The target is tungsten formylmethanofuran dehydrogenase from Bacteria, possibly one domain of it: MAEPAKKLWRIEISEKLCKGCGICVDFCPTNALKMSGTIAAISDLDACTGCQLCDLRCPDFAIQVFPR
The starting binder is an antibody Fv, its heavy (H:) and light (L:) chains each numbered sequentially: VH: EVQLLESGGGLVQPGGSLRLSCAASGFTFVIVLSMWVRQAPGKGLEWVSGISADGRTAVYADSVKGRFTISRDNSKNTLYLQMNSLRAEDTAVYYCAYELYDIPSGEYSVIWGQGTMVTVSS VL: DIQMTQSPSTLSASVGDRVTITCRASQSIYNWLAWYQQKPGKAPKLLIYKASTLQSGVPSRFSGSGSGTEFTLTISSLQPDDFATYYCQQLLRKGTFGQGTKVEIK

Structure prediction before any mutation:
């Protein structure tokens, strides 16, 4: 299949800052994130598109999205 | 019930500065993003800037980047837009808006202020 | 930036008509699209978010559909209160709006 090279992203989640509200998981359009116990975690990093919905909308500034 | 009230608009010469404020009251939902949206007379809505609830991450439309600064003071429940190097094309009604989220229900909403007019003219 | 293109720019309709407004994104925004109604001198009012979810208090004659790059707002039977300008907004990045669709009385 002749598709463009997929841009790669890195997601950092601070266990110290995350309060477990679940907003980032609910906002993720590709299900790259999940709740793992009381904090957010990466479920499928390859699904991340870099949209930054989670980054901009985390009330605790616990999640950030970077290019790899 | 969340209510937003903008202030700080007015008439200013090109190259001048203004600081807009948006006072917020009545929170029962989590704020997930705060933003400024402008509308030139007779024109459509234009997204200007957004800022995370804790104030640490700000994003800007290319047309205002480097000239405008969004900020917030959570102790006063107030959102700010510092506008420098103003140009005629910045003339618009400026709205503040808050994205709200209700964690139990997953309900999303957006609450808008009434707008404040900024006129940039010599 | 993701560009949003609405069509038509202006639409003339009568009360009772079925009205359809379309919005196209320059790249996939999945289902992260909102529809707003705006009347002269007023702030926008959220109608629909996540492409198809109706906001509380919005009449059921409003509906939204679509995903990816193509989205539709439908008013099943236009009412006098529905003459207004409608905007789509993508929520994925930087919140860009479409240029608007003015719905006018025929």
Everything here about structure and binding was computed from modeled complexes of target and binder; none of it was measured.

## Mutant 1: H:L33Q, H:I103L, L:L92I

If I had to sum up H:L33Q, H:I103L and L:L92I in a word, it'd be worse, at least as predicted. The starting binder stayed the current lead. These positions sit in CDR-H1, CDR-H3 and CDR-L3. H:L33Q swapped a greasy side chain for a polar one, while the other two only reshaped greasy side chains. Neither the start nor the mutant had a placement on the target we could trust, so there were no contacts to explain the drop, and no single substitution could be blamed.

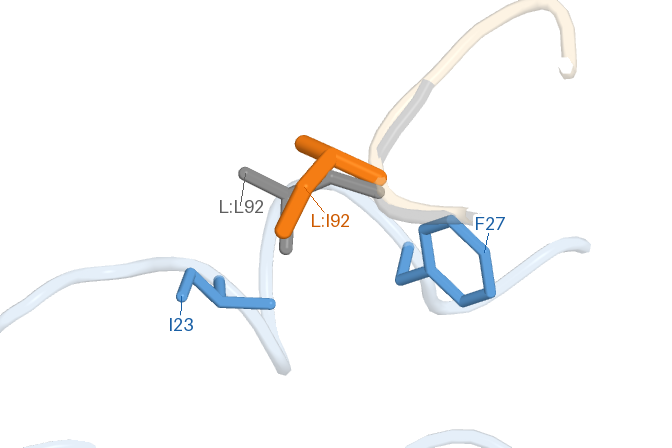
Close-up of L:L92I, the old binder laid onto the new pose, with the old side chain gray, the new one orange and target I23 and F27 blue. Dashes in these pictures mark polar contacts in a single prediction; the description keeps to bonds found in a majority of the models.

## Mutant 2: H:V32N, H:V59M, L:W32L

Logged H:V32N, H:V59M and L:W32L. Predicted affinity for the target: worsened. The start remained the lead. In CDR-H1, H:V32N put a polar amide where a small greasy side chain had been. In CDR-H2, H:V59M brought in a longer, more flexible one. In CDR-L1, L:W32L gave up a large aromatic ring. Again the models offered no dependable pose before or after, so the contacts were silent on the cause.

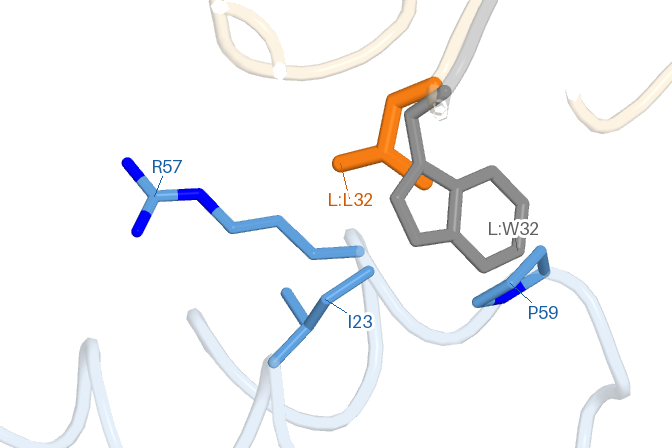
Close-up of L:W32L, the old binder laid onto the new pose, with target I23, R57 and P59.

## Mutant 3: H:V30I, H:D54S, H:T57R

The mutant with H:V30I, H:D54S and H:T57R, scored against the target: a predicted gain in affinity. All three substitutions were carried forward, and this became the current lead. It was also the first pose clear enough to read. H:I30 in CDR-H1 lay against target P59. In CDR-H2, H:S54 made only a glancing contact with target F61, while H:R57 formed a salt bridge with target D55 and rested on target Q64. My inference is that the new arginine helped, because its positive charge suits an acidic partner. Still, the three arrived together, so the credit is shared.

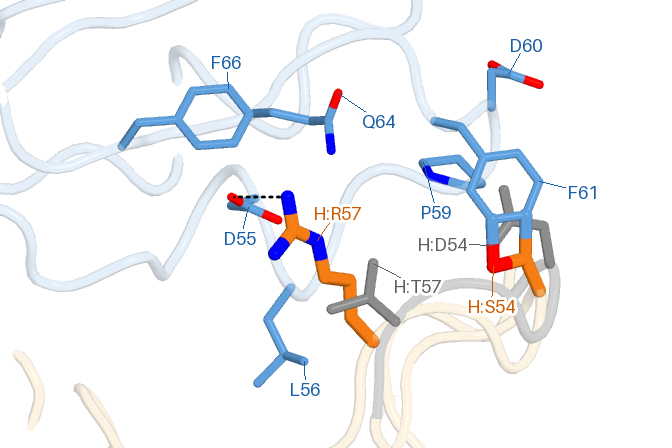
Close-up of H:T57R and H:D54S, with target D55, L56, P59, D60, F61, Q64 and F66.

## Mutant 4: H:R57G, H:Y101R, L:L92D

Change: H:R57G, H:Y101R and L:L92D. Predicted effect on the binder's hold on the target: looser. None was kept. In the lead, H:R57 paired with target D55. H:Y101, in CDR-H3, packed against target I23 and F27 and hydrogen-bonded to target D26. L:L92, in CDR-L3, packed against target C51 and L53. The mutant's pose was too uncertain to show what replaced them. One likely problem was L:L92D, which put a negative charge where a greasy side chain had met greasy neighbors, but the trial couldn't separate the three.

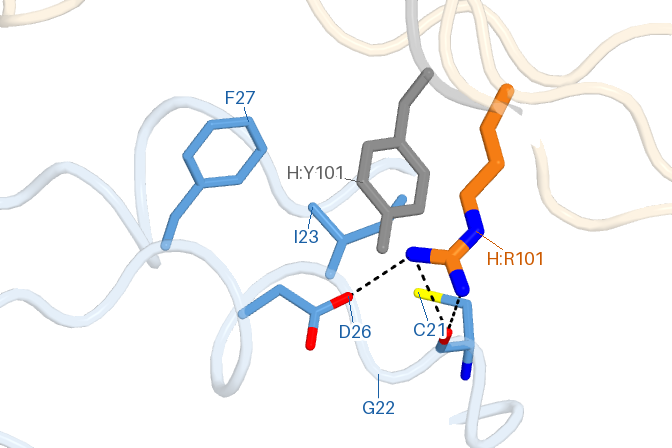
Close-up of H:Y101R, with target C21, G22, I23, D26 and F27.

## Mutant 5: H:V32I

If I had to sum up H:V32I in a word, it'd be better, in the model's view. It became the new lead, and because it was made alone, the predicted gain belongs to this substitution. In CDR-H1, H:V32 had already touched target I23 and R57. H:I32 kept both and added target F27. The extra carbon probably filled a little more of a greasy surface. Nearby, H:A53 also gained a backbone-to-backbone hydrogen bond with target L56.

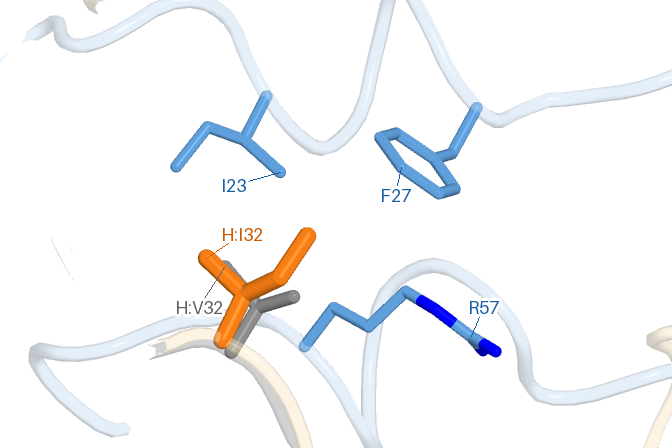
Close-up of H:V32I, with target I23, F27 and R57.

## Mutant 6: H:L33I, L:Y30D, L:K50G

Logged H:L33I, L:Y30D and L:K50G. Predicted affinity for the target: sharply worsened. The lead didn't change. Before, H:L33 had only skimmed target L56 and R57. L:Y30, in CDR-L1, packed on target P29, T30 and T49. L:K50, in CDR-L2, formed a salt bridge with target D26 and its side chain hydrogen-bonded to that residue's backbone. Afterward, no reliable pose survived. Glycine has no side chain to offer target D26, so losing that charge pair may have hurt, though the other two changes could have contributed.

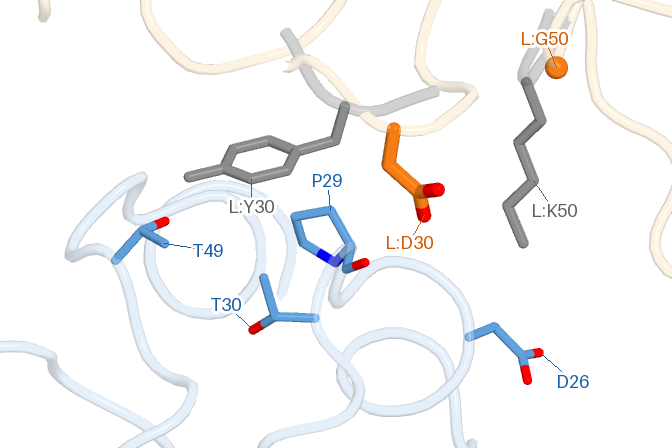
Close-up of L:Y30D and L:K50G, with target D26, P29, T30 and T49.

## Mutant 7: H:S52P, H:S54D, H:R57Y

The mutant with H:S52P, H:S54D and H:R57Y, scored against the target: a large predicted loss in affinity. It was set aside. All three positions are in CDR-H2. In the lead, H:S52 packed on target L56, H:S54 on target F61, and H:R57 held target D55 by a salt bridge while also packing on L56. The mutant gave no pose firm enough to compare. Tyrosine can't supply arginine's positive charge to target D55, which may explain part of the loss. Proline and aspartate remained suspects too.

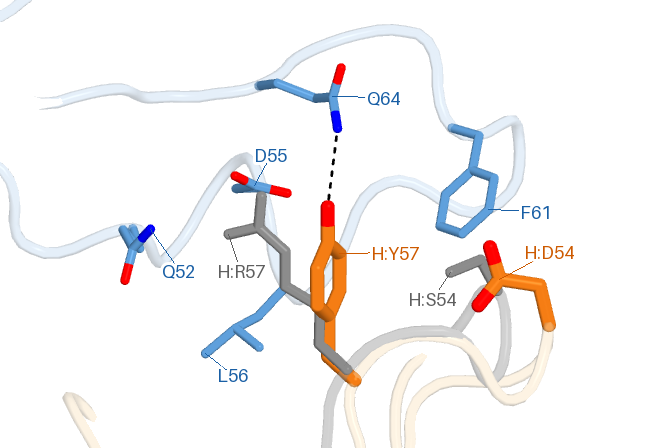
Close-up of H:R57Y and H:S54D, with target Q52, D55, L56, F61 and Q64.

## Mutant 8: H:R57T, H:Y108F, L:W32M

Change: H:R57T, H:Y108F and L:W32M. Predicted effect on the binder's hold on the target: much looser. The lead stood. H:R57 had its salt bridge with target D55 and its packing on L56. H:Y108, in CDR-H3, packed on target F27, and L:W32 covered target F27, P29 and L53. With the substitutions in place, the modeled interface was no longer trustworthy. Threonine is uncharged, so it would leave target D55 without its partner. That's a plausible reason, but not one this trio could prove.

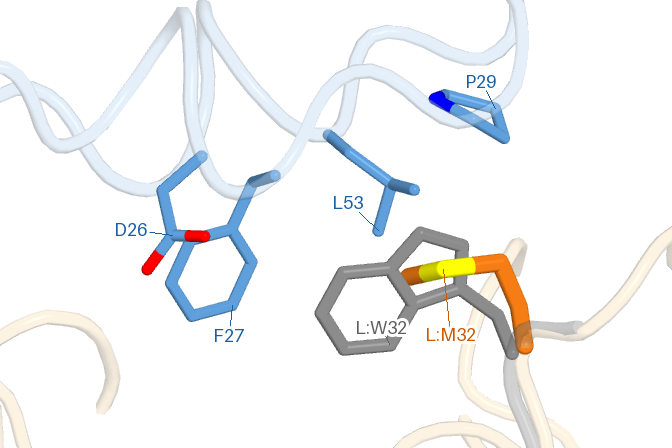
Close-up of L:W32M, the variant laid onto the earlier design's pose, with target D26, F27, P29 and L53.

## Mutant 9: H:Y101M

If I had to sum up H:Y101M in a word, it'd be worse, again as a prediction. This was a single substitution, so the verdict falls on it, and the lead kept its tyrosine. H:Y101 had packed on target I23, D26 and F27 and hydrogen-bonded to D26. H:M101 held on to I23 alone. Methionine is greasy but has no hydroxyl and no ring, which probably explains why it couldn't do both jobs. Elsewhere, H:L33 picked up target L56, while H:A53 and H:R57 lost their contacts with L56 and H:S54 let go of F61.

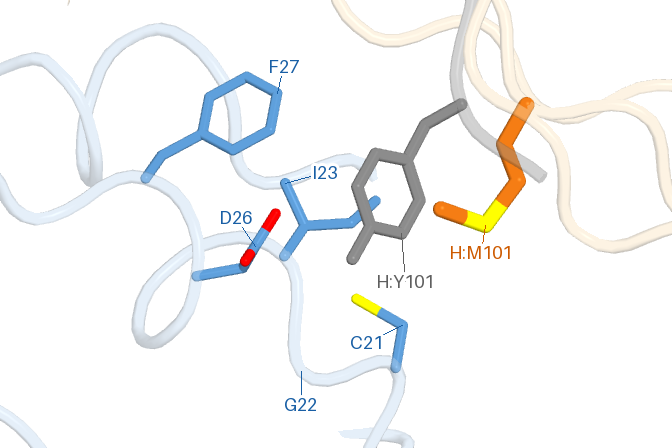
Close-up of H:Y101M, with target C21, G22, I23, D26 and F27.

## Mutant 10: H:A58T, L:W32M, L:L92M

Logged H:A58T, L:W32M and L:L92M. Predicted affinity for the target: greatly improved. All three went into the new lead. H:58, in CDR-H2, had no steady target contact before or after. L:M32 kept target F27 and L53 but dropped P29. L:M92 still packed on L53, and its backbone now hydrogen-bonded to target R57. H:R57 moved its packing from L56 to F61 and gained a hydrogen bond to Q64. Perhaps flexible methionines fitted this greasy patch more easily, but the trial couldn't divide the credit. L:W32M had also been in the failed mutant 8, so its effect may depend on its company.

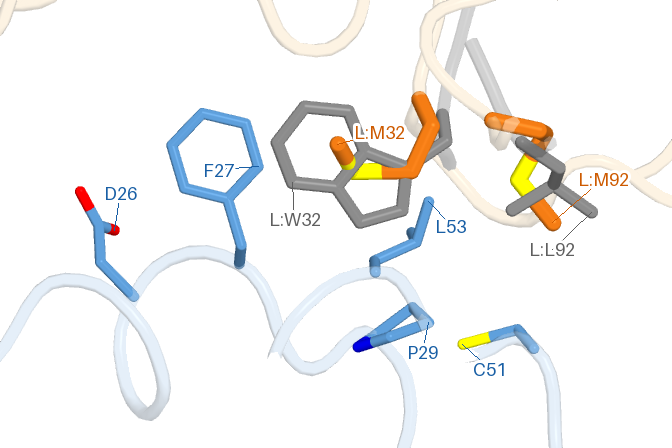
Close-up of L:W32M and L:L92M, with target D26, F27, P29, C51 and L53.

## Mutant 11: H:L33P, H:R57T, L:R93S

The mutant with H:L33P, H:R57T and L:R93S, scored against the target: a large predicted loss in affinity. Nothing was carried forward. H:P33 traded target L56 for R57. H:T57 just grazed D55, where arginine had made a salt bridge, packed on F61 and hydrogen-bonded to Q64. L:S93, in CDR-L3, lost arginine's packing on C51 and hydrogen bond to Q52. Short, uncharged side chains probably couldn't replace two arginines. Contacts from H:I32 to F27 and from L:Y30 to T49 went as well.

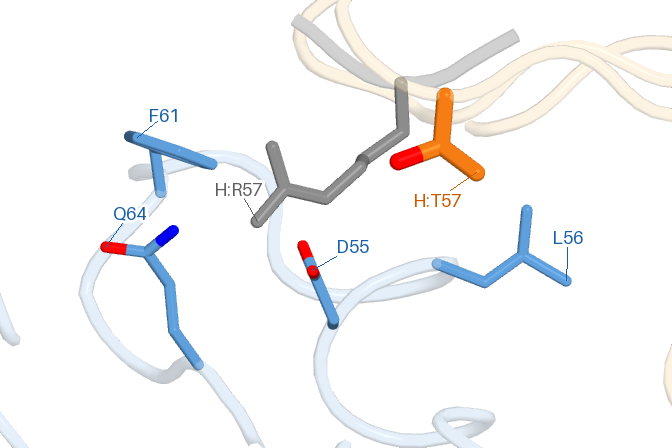
Close-up of H:R57T, with target D55, L56, F61 and Q64.

## Mutant 12: L:Y30K, L:L91R, L:R93S

Change: L:Y30K, L:L91R and L:R93S. Predicted effect on the binder's hold on the target: looser. The lead was unchanged. L:K30 kept target P29 but lost T30 and the hydrogen bond to T49. L:L91 had made a backbone hydrogen bond to target R57; L:R91 instead set a positive charge near that positive residue, a likely source of repulsion. L:S93 had no lasting contact. H:L33 and H:A53 gained some contacts, but in the prediction they didn't make up for the losses.

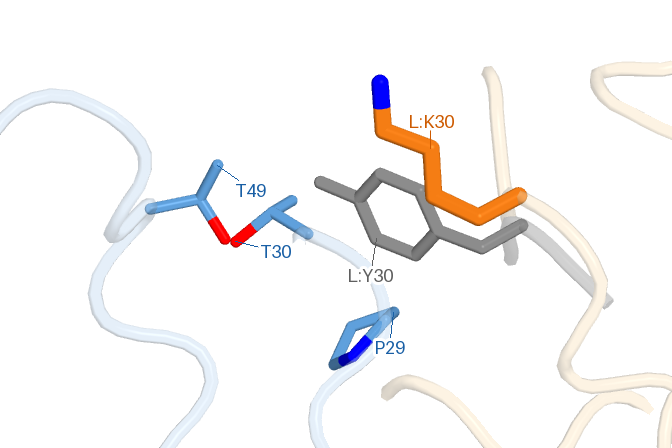
Close-up of L:Y30K, with target P29, T30 and T49.

## Mutant 13: H:S52V, H:R56Y, H:Y108W

If I had to sum up H:S52V, H:R56Y and H:Y108W in a word, it'd be worse, and by a wide predicted margin. The lead held. Oddly, each new side chain kept its old partner: H:V52 on target L56, H:Y56 on F61 and H:W108 on F27. The losses came from the neighbors, as H:I32 left F27, H:A53 left P59 and H:R57 left F61. The added bulk may have disturbed them, but the contacts don't fully account for so large a drop.

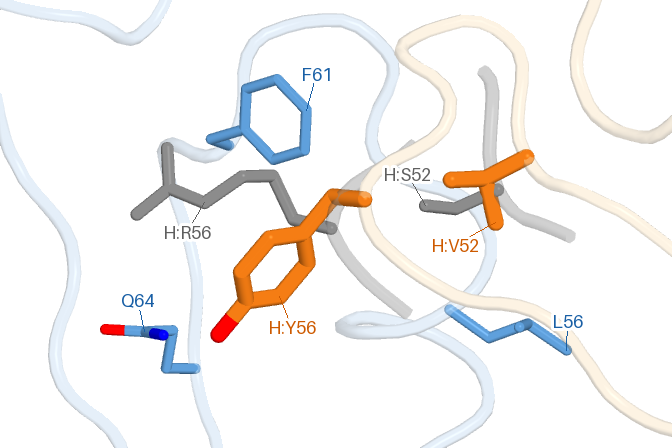
Close-up of H:R56Y and H:S52V, with target L56, F61 and Q64.

## Mutant 14: H:R56L

Logged H:R56L. Predicted affinity for the target: maintained. With no gain to justify a switch, the lead kept its arginine. In CDR-H2, both H:R56 and H:L56 packed on target F61. The arginine had no charged partner there, so its charge was probably doing little, and a greasy side chain could cover the ring about as well.

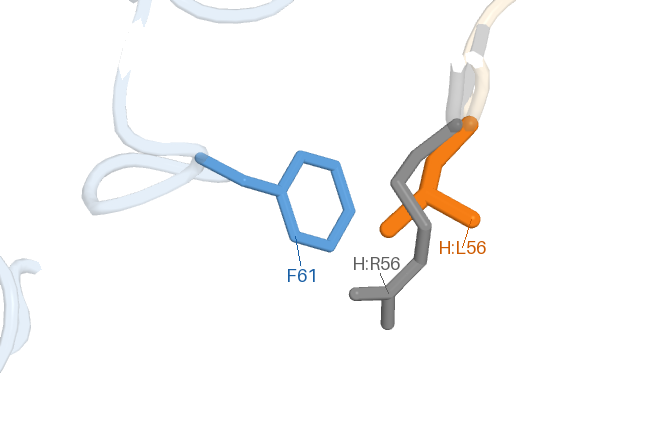
Close-up of H:R56L, with target F61.

## Mutant 15: H:L33Y

The mutant with H:L33Y, scored against the target: a predicted loss in affinity. Leucine stayed in the lead. H:Y33 actually touched more, packing on target L56 and R57 where H:L33 had only L56. But the light chain gave ground: L:Y30 lost its hydrogen bond to T49, L:L91 its backbone hydrogen bond to R57, and L:M92 its packing on L53. The larger side chain may have pushed the fit slightly off, so a local gain came at a cost elsewhere.

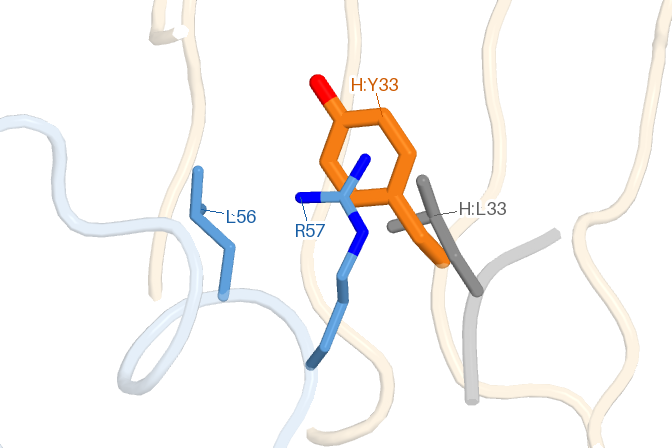
Close-up of H:L33Y, with target L56 and R57.

## Mutant 16: H:I32V, H:S54D, L:M92L

Change: H:I32V, H:S54D and L:M92L. Predicted effect on the binder's hold on the target: much looser. The lead survived. H:I32 had packed on target I23, F27 and R57, H:S54 had brushed P59 and F61, and L:M92 had packed on L53 with its backbone bonded to R57. The mutant's pose was too doubtful to trace those contacts. H:I32V undid a substitution that had helped by itself, so the smaller side chain was probably part of the trouble, though not necessarily all of it.

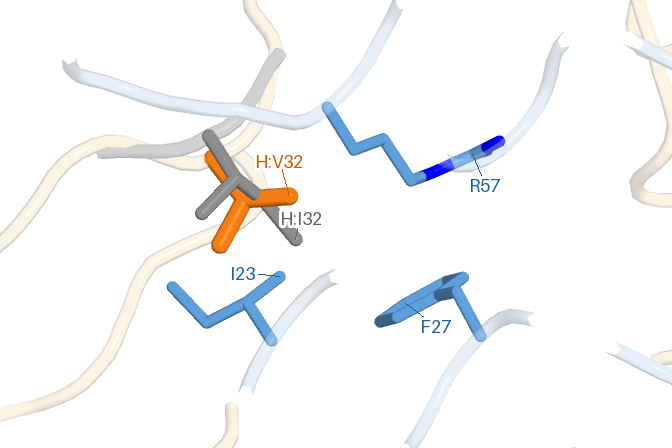
Close-up of H:I32V, the variant laid onto the earlier design's pose, with target I23, F27 and R57.

## Where the lead ended up

The overall best was mutant 10, predicted to bind far better than the start, with moderate confidence in its interface: VH: EVQLLESGGGLVQPGGSLRLSCAASGFTFIIILSMWVRQAPGKGLEWVSGISASGRRTVYADSVKGRFTISRDNSKNTLYLQMNSLRAEDTAVYYCAYELYDIPSGEYSVIWGQGTMVTVSS VL: DIQMTQSPSTLSASVGDRVTITCRASQSIYNMLAWYQQKPGKAPKLLIYKASTLQSGVPSRFSGSGSGTEFTLTISSLQPDDFATYYCQQLMRKGTFGQGTKVEIK

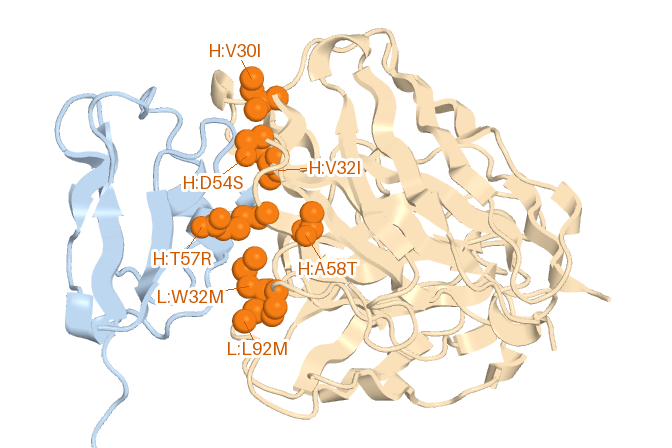
The whole final complex, target pale blue and binder pale orange, with the side chains that differ from the start as orange spheres.

## What this target wants from a binder

The predictions favored a greasy center with charged and polar contacts around it. The clearest lessons came from single substitutions. H:32 wanted isoleucine over valine, against target I23 and F27. H:101 wanted tyrosine, which packed there and also hydrogen-bonded to D26; methionine did worse. H:33 favored leucine over tyrosine, facing L56. H:56 was tolerant, with arginine and leucine about equal against F61.

Other lessons are softer, because the substitutions came in groups. H:57 looked best as arginine, opposite target D55: every mutant that replaced it was predicted to be worse. L:K50 paired with D26, and its one replacement, glycine, was in a losing group. L:Y30 and L:R93 also looked worth keeping, for their contacts with T49 and Q52. Methionine at L:32 and L:92 came with the largest gain, but its own share is unknown.

As for what to avoid, the predictions spoke against losing the positive charge at H:57 and against adding one at L:91, close to target R57. Aspartate at H:54 or L:92 appeared only in losing groups, so I'd be wary of it there. And extra contact at one position, as H:L33Y showed, didn't guarantee a better predicted fit overall.